# Shaping a minibinder against an HPt domain

A methionine lies among aromatic and aliphatic side chains on a helical face of the target, an HPt domain-containing protein, with charged residues farther out. A 63-residue minibinder lays two helices, joined by a loop, across this face. All structures and binding changes here are computed predictions, not measurements.

Target sequence: MAEASEPTLDGQYLRRLAEVCSPDAADSFADNYGALLRQRVDRIIRTIGVGDRGKAVDAALSLQTASAMAGALRMSHLCAKLEKALVAADLTAAAGTAREIDVHLPELQGALLGRPRLVCHASPDTTPS

Starting binder: MSKKEKIKKILKKIMKIIFLIYQFVQELDEKEDSMSEEERKKSRKLYRIIYKNFVKVYKLLSQ

Every mutation is in the binder. Each mutant is compared with its parent, the best design so far, and replaces it only if predicted to bind better.

## Around the target's M69 and along the edges

Do K12N and Y58F weaken binding? No, predicted binding looks unaffected. On helix 1, N12 still rests against the target's V20 but loses the lysine's salt bridge to E19. On helix 2, F58 keeps the tyrosine's packing against the target's Y13 and R16 and adds Q12. Neither the salt bridge nor the hydroxyl seems essential, though one change could mask the other.

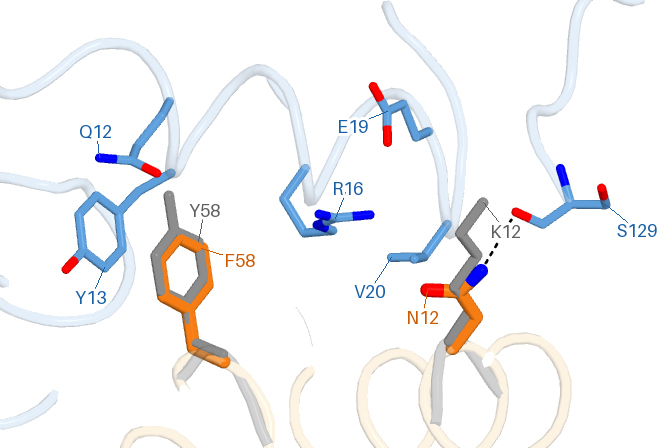
K12N and Y58F near the target's Q12, Y13, R16, E19 and V20, with old side chains gray, new ones orange and target residues blue. Throughout, dashed lines are the polar contacts of just the one model drawn; the description keeps to bonds found in a majority of the models.

After F19L and L61K, how well does the binder bind? Probably less well than before. F19, on helix 1, sits against the target's L17, F29 and M69; leucine gains C21 but loses M69. At the end of helix 2, K61 gives up the leucine's packing on the target's R16 and puts a positive charge near that arginine. Either change could account for the decline.

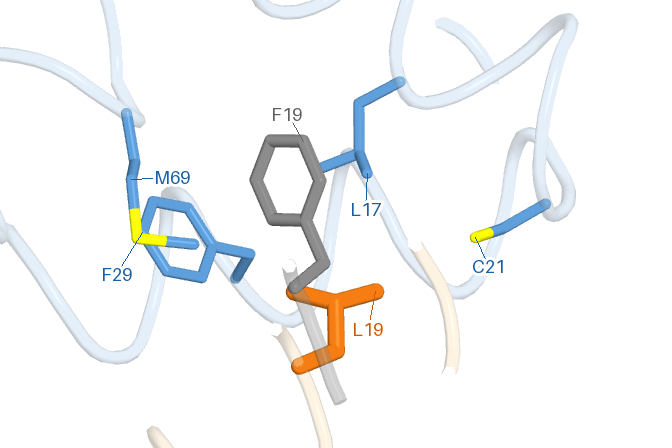
F19L beside the target's L17, C21, F29 and M69.

With F19Y, does the binder become less sticky toward the target? No, it is predicted to be about equally sticky. Tyrosine preserves the packing on the target's L17, F29 and M69, and its hydroxyl forms a hydrogen bond to the M69 backbone. The ring appears to be what counts, since the added bond brings no clear gain.

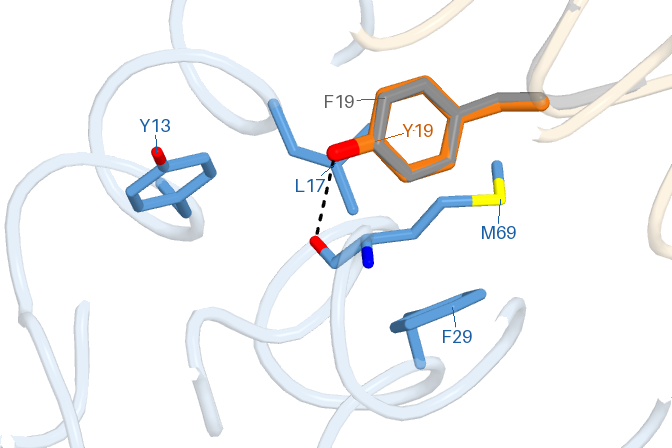
F19Y among the target's Y13, L17, F29 and M69.

Do K16Y and R44W damage binding? They do; predicted binding suffers badly. Y16, on helix 1, touches the target's C21 just as lysine does. R44, on helix 2, forms a salt bridge with the target's D58 and a hydrogen bond to the G54 backbone, and tryptophan loses both, merely lying against V57, D58 and L61. Leaving that aspartate without its partner is the likelier cause, although R44W is not tested alone.

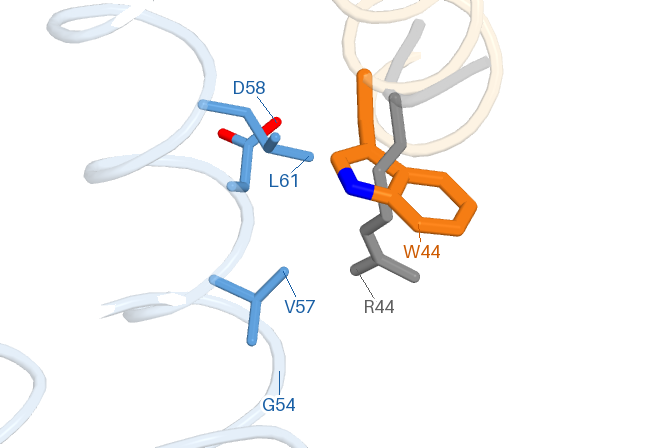
R44W beside the target's G54, V57, D58 and L61.

What is the verdict on F19N with F54I? Strongly unfavourable; predicted binding falls sharply. Small, polar N19 only grazes the target's L17, F29 and M69. On helix 2, F54 packs against the target's Y13, A68 and M69, whereas isoleucine finds no lasting contact. Removing both rings probably leaves the hydrophobic patch poorly covered, but their shares cannot be separated.

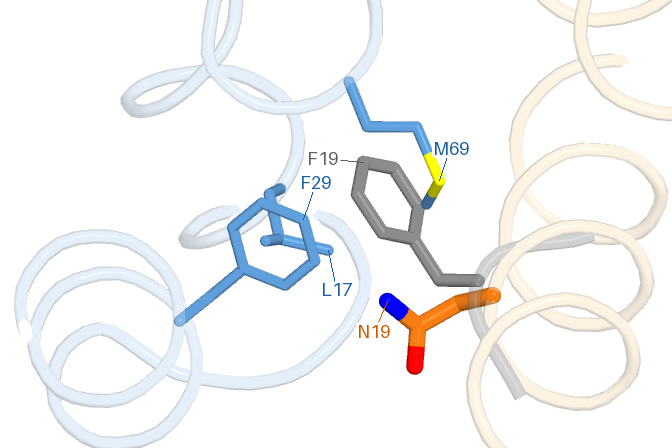
F19N facing the target's L17, F29 and M69.

Do Q26Y and R40N weaken binding? Yes, the model predicts that they do. On helix 1, Y26 trades the glutamine's hydrogen bond to the target's R40 for packing on that arginine and L36. On helix 2, the binder's own R40 lies against the target's K55 despite their like charges, and the shorter asparagine only brushes D58. Lost reach at position 40 or added bulk at 26 may be responsible.

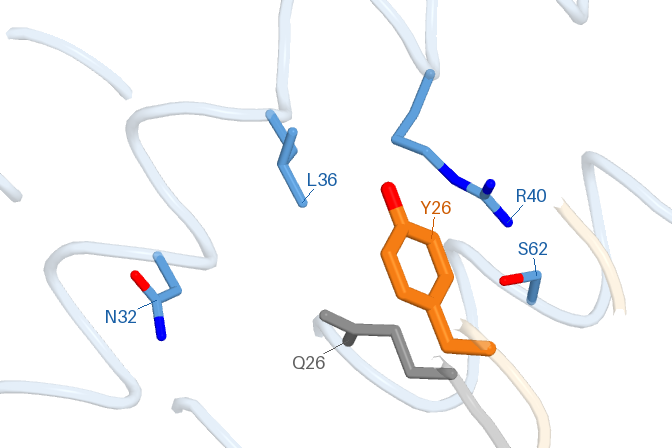
Q26Y near the target's N32, L36, R40 and S62.

How well does the binder bind after L61T? Probably about as well as before. Leucine packs against the target's R16, while threonine forms a hydrogen bond with it. This position seems to accept either way of meeting the arginine, both of which the earlier lysine lacks.

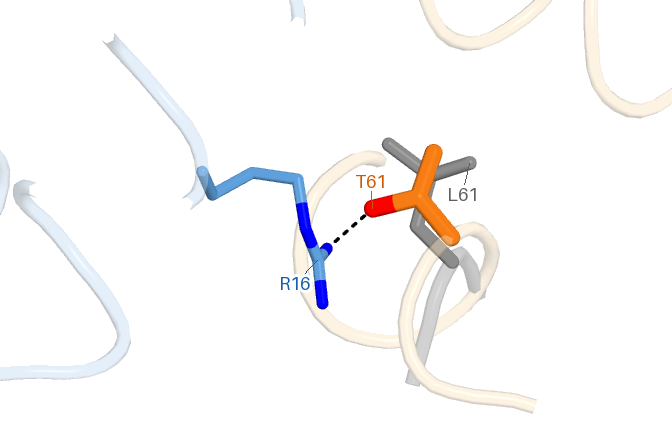
L61T beside the target's R16.

## Facing the target's Y13 and A68

Does F54H make the binder less sticky? No, it is expected to stick about equally well. Histidine loses touch with the target's A68 but stays against Y13 and M69. A smaller, more polar ring evidently suffices in the model.

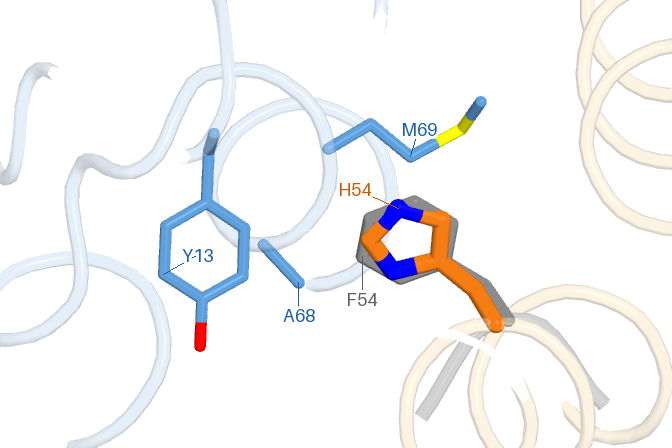
F54H beside the target's Y13, A68 and M69.

Does combining E30F with F54H damage binding? It doesn't; predicted binding is stable. H54 again meets the target's Y13 and M69. Near the end of helix 1, F30 packs on the target's L36, which glutamate hardly reaches. As F54H alone is neutral, this extra hydrophobic contact seems to add little.

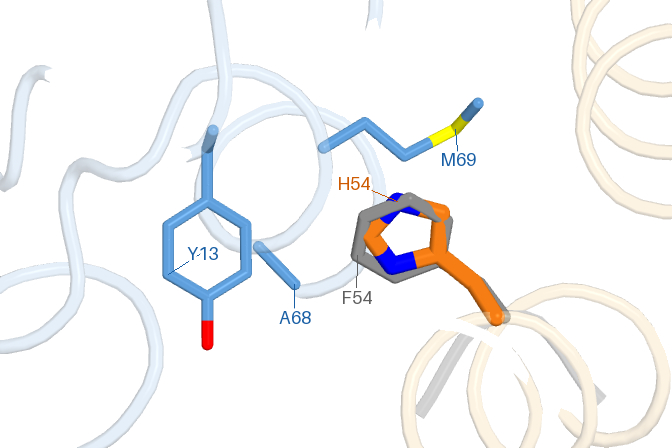
F54H, here combined with E30F, near the target's Y13, A68 and M69.

How should F54Y be judged? As neutral; predicted binding is flat. Tyrosine keeps contact with the target's M69 while losing Y13 and A68. Phenylalanine, histidine and tyrosine all reach M69, which suggests that a flat ring against the methionine is the useful feature at position 54.

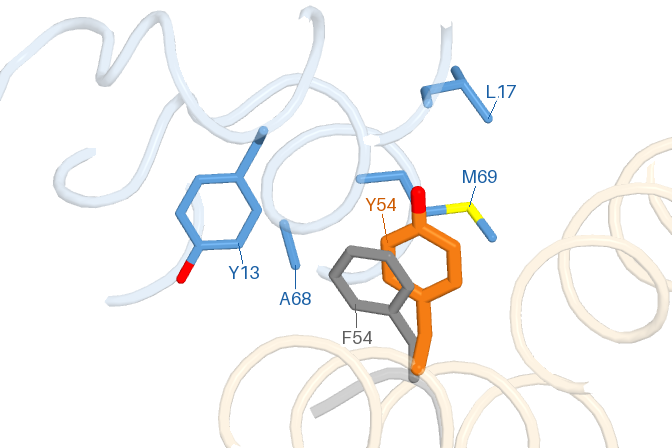
F54Y near the target's Y13, L17, A68 and M69.

## Along the target's L61 and T65

Do D29Q and Y51Q weaken binding? Yes, they are predicted to. Position 29, on helix 1, makes only glancing contact as either residue, though it loses its charge near the target's R43. On helix 2, Y51 lies across the target's Q64, T65 and A68. Glutamine forms hydrogen bonds with Q64, T65 and the target's L61 backbone, but lets go of A68. Those bonds may be a poor exchange for a broad ring, although D29Q could also contribute.

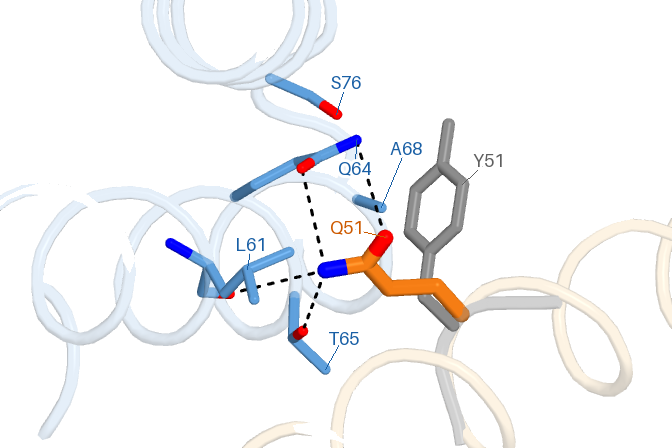
Y51Q near the target's L61, Q64, T65, A68 and S76.

After K16I and R48Q, how well does the binder bind? Probably much as before. I16 keeps contact with the target's C21 and adds V20. On helix 2, Q48 still packs on the target's L61 but loses the arginine's salt bridge to E83. That bridge looks dispensable, unless the isoleucine's packing makes up for it.

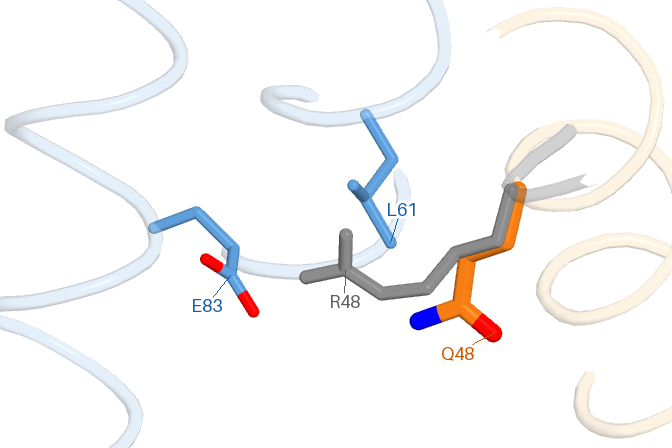
R48Q beside the target's L61 and E83.

With Y47L, does the binder become less sticky? No, it is predicted to become stickier, and this mutant becomes the parent. On helix 2, tyrosine packs against the target's S62 and T65; leucine keeps both and adds the target's L61. Elsewhere, the binder's D29 gains a hydrogen bond to S62, and its E32 engages the target's Q39 and R46. A compact aliphatic side chain may fit here better and let neighbouring parts settle, since tyrosine also reaches that leucine in several mutants without any gain.

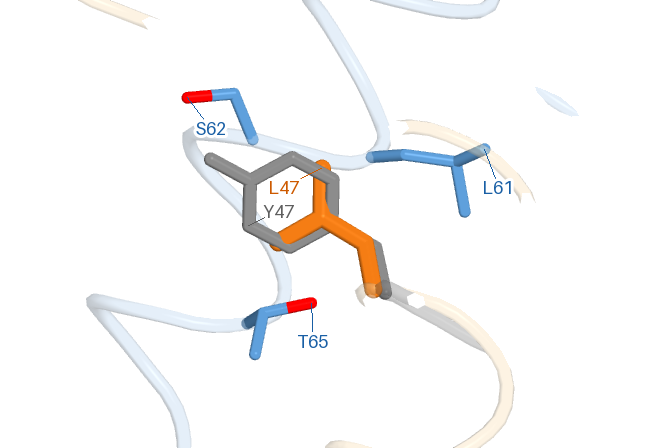
Y47L against the target's L61, S62 and T65.

## The loop and the helices on either side

Do E30Q and D33E damage binding? They don't; predicted binding improves, and both join Y47L in the parent. Q30 packs against the target's L36. In the loop, D33 scarcely reaches the target's K55, whereas the longer glutamate packs on T47 and K55 and forms a salt bridge with R46. Carrying the same charge farther toward this basic patch is a plausible explanation, but neither mutation is tested alone.

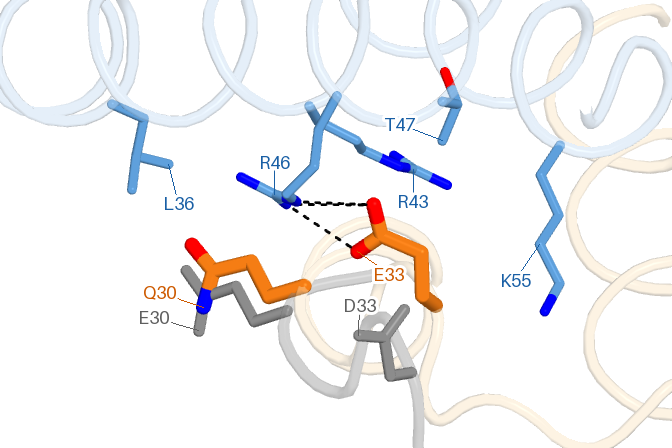
E30Q and D33E near the target's L36, R43, R46, T47 and K55.

What verdict do K16N and Y51W earn? A very unfavourable one; predicted binding drops steeply. N16 retains contact with the target's C21. W51 keeps only the target's T65, losing Q64 and A68, so the larger ring may be unable to lie where tyrosine does. Both replacements of Y51 lose A68 and accompany weaker predictions, though each comes with a second mutation.

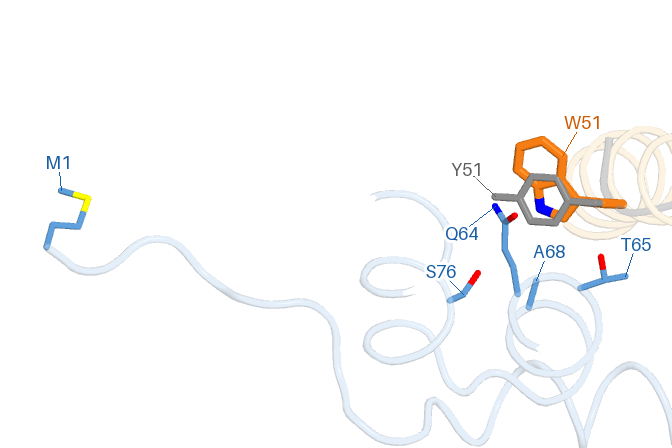
Y51W near the target's Q64, T65, A68 and S76.

Do Q26S and E32Y weaken binding? No, the prediction barely moves. S26 preserves the hydrogen bond to the target's R40. In the loop, Y32 gives up the glutamate's bonds to the target's Q39 and R46, but packs on R43, K55 and D58 and forms a hydrogen bond with D58. The binder's E33 also gains a salt bridge with K55, so the loop seems to swap one workable arrangement for another.

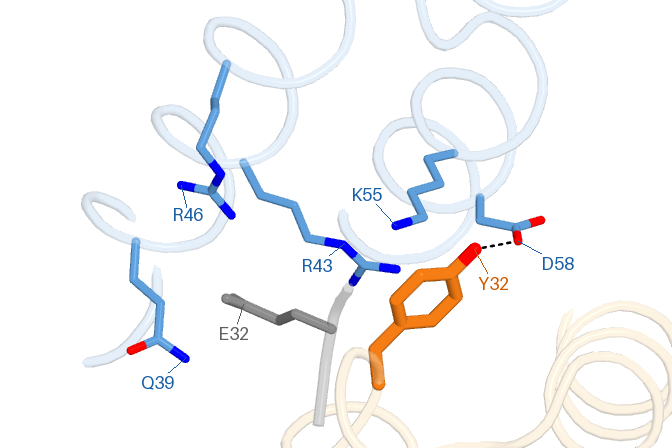
E32Y among the target's Q39, R43, R46, K55 and D58.

How well does the binder bind after V25L and K41E? Probably less well than before. Neither position 25 on helix 1 nor position 41 on helix 2 holds a lasting contact with the target, before or after, so direct contacts do not explain the result. The binder's E32 loses its bonds to the target's Q39 and R46 and sits near the like-charged D58, which hints at an indirect shift of the loop.

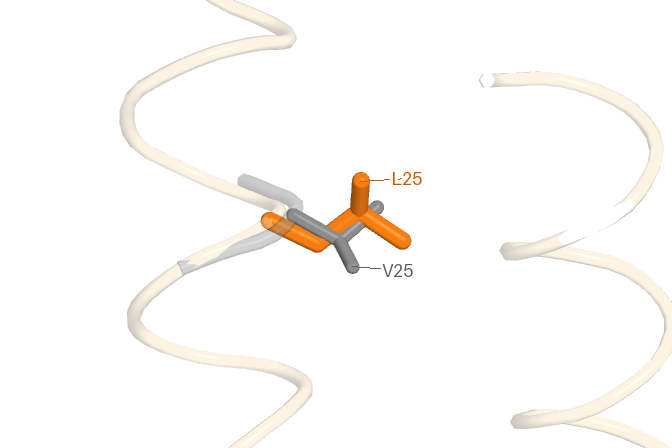
V25L, with no target residue close enough to be drawn.

## What the target wants from a binder

The best design carries E30Q, D33E and Y47L. It is predicted to bind better than the starting binder, and its interface is modelled with confidence.

Final binder: MSKKEKIKKILKKIMKIIFLIYQFVQELDQKEESMSEEERKKSRKLLRIIYKNFVKVYKLLSQ

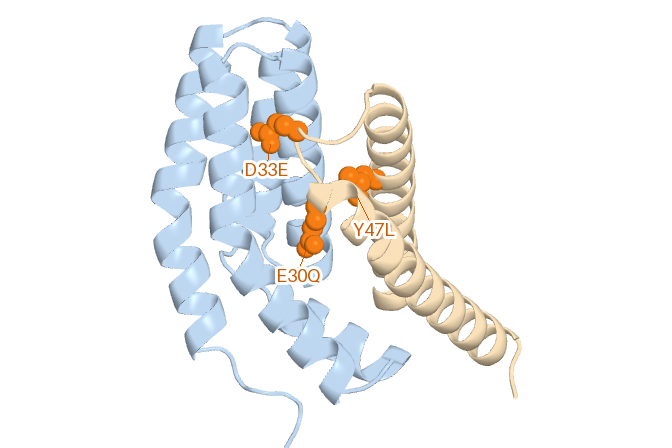
The final complex, with the target pale blue, the binder pale orange and the side chains that differ from the start as orange spheres.

The predictions favor aromatic rings around the target's M69: phenylalanine or tyrosine at binder position 19, and either of these or histidine at 54. The binder's Y22 also covers this patch and bonds to the target's R40, but is never varied. Along the target's L61 to A68, they favor leucine at binder position 47, the only mutation to help on its own, and tyrosine at 51.

On the polar side, they favor the binder's R44 opposite the target's D58, and glutamate at 33 reaching the target's R46, alongside glutamine at 30. Binder positions 12, 32, 48 and 58 appear more forgiving, and position 61 accepts leucine or threonine.

The predictions argue against stripping the rings from 19 and 54, placing glutamine or tryptophan at 51, or replacing R44 with tryptophan. They also disfavor the pairs F19L with L61K, Q26Y with R40N, and V25L with K41E, the last despite making no steady contact with the target. All these warnings come from double mutants, so the blame on any single position remains an inference.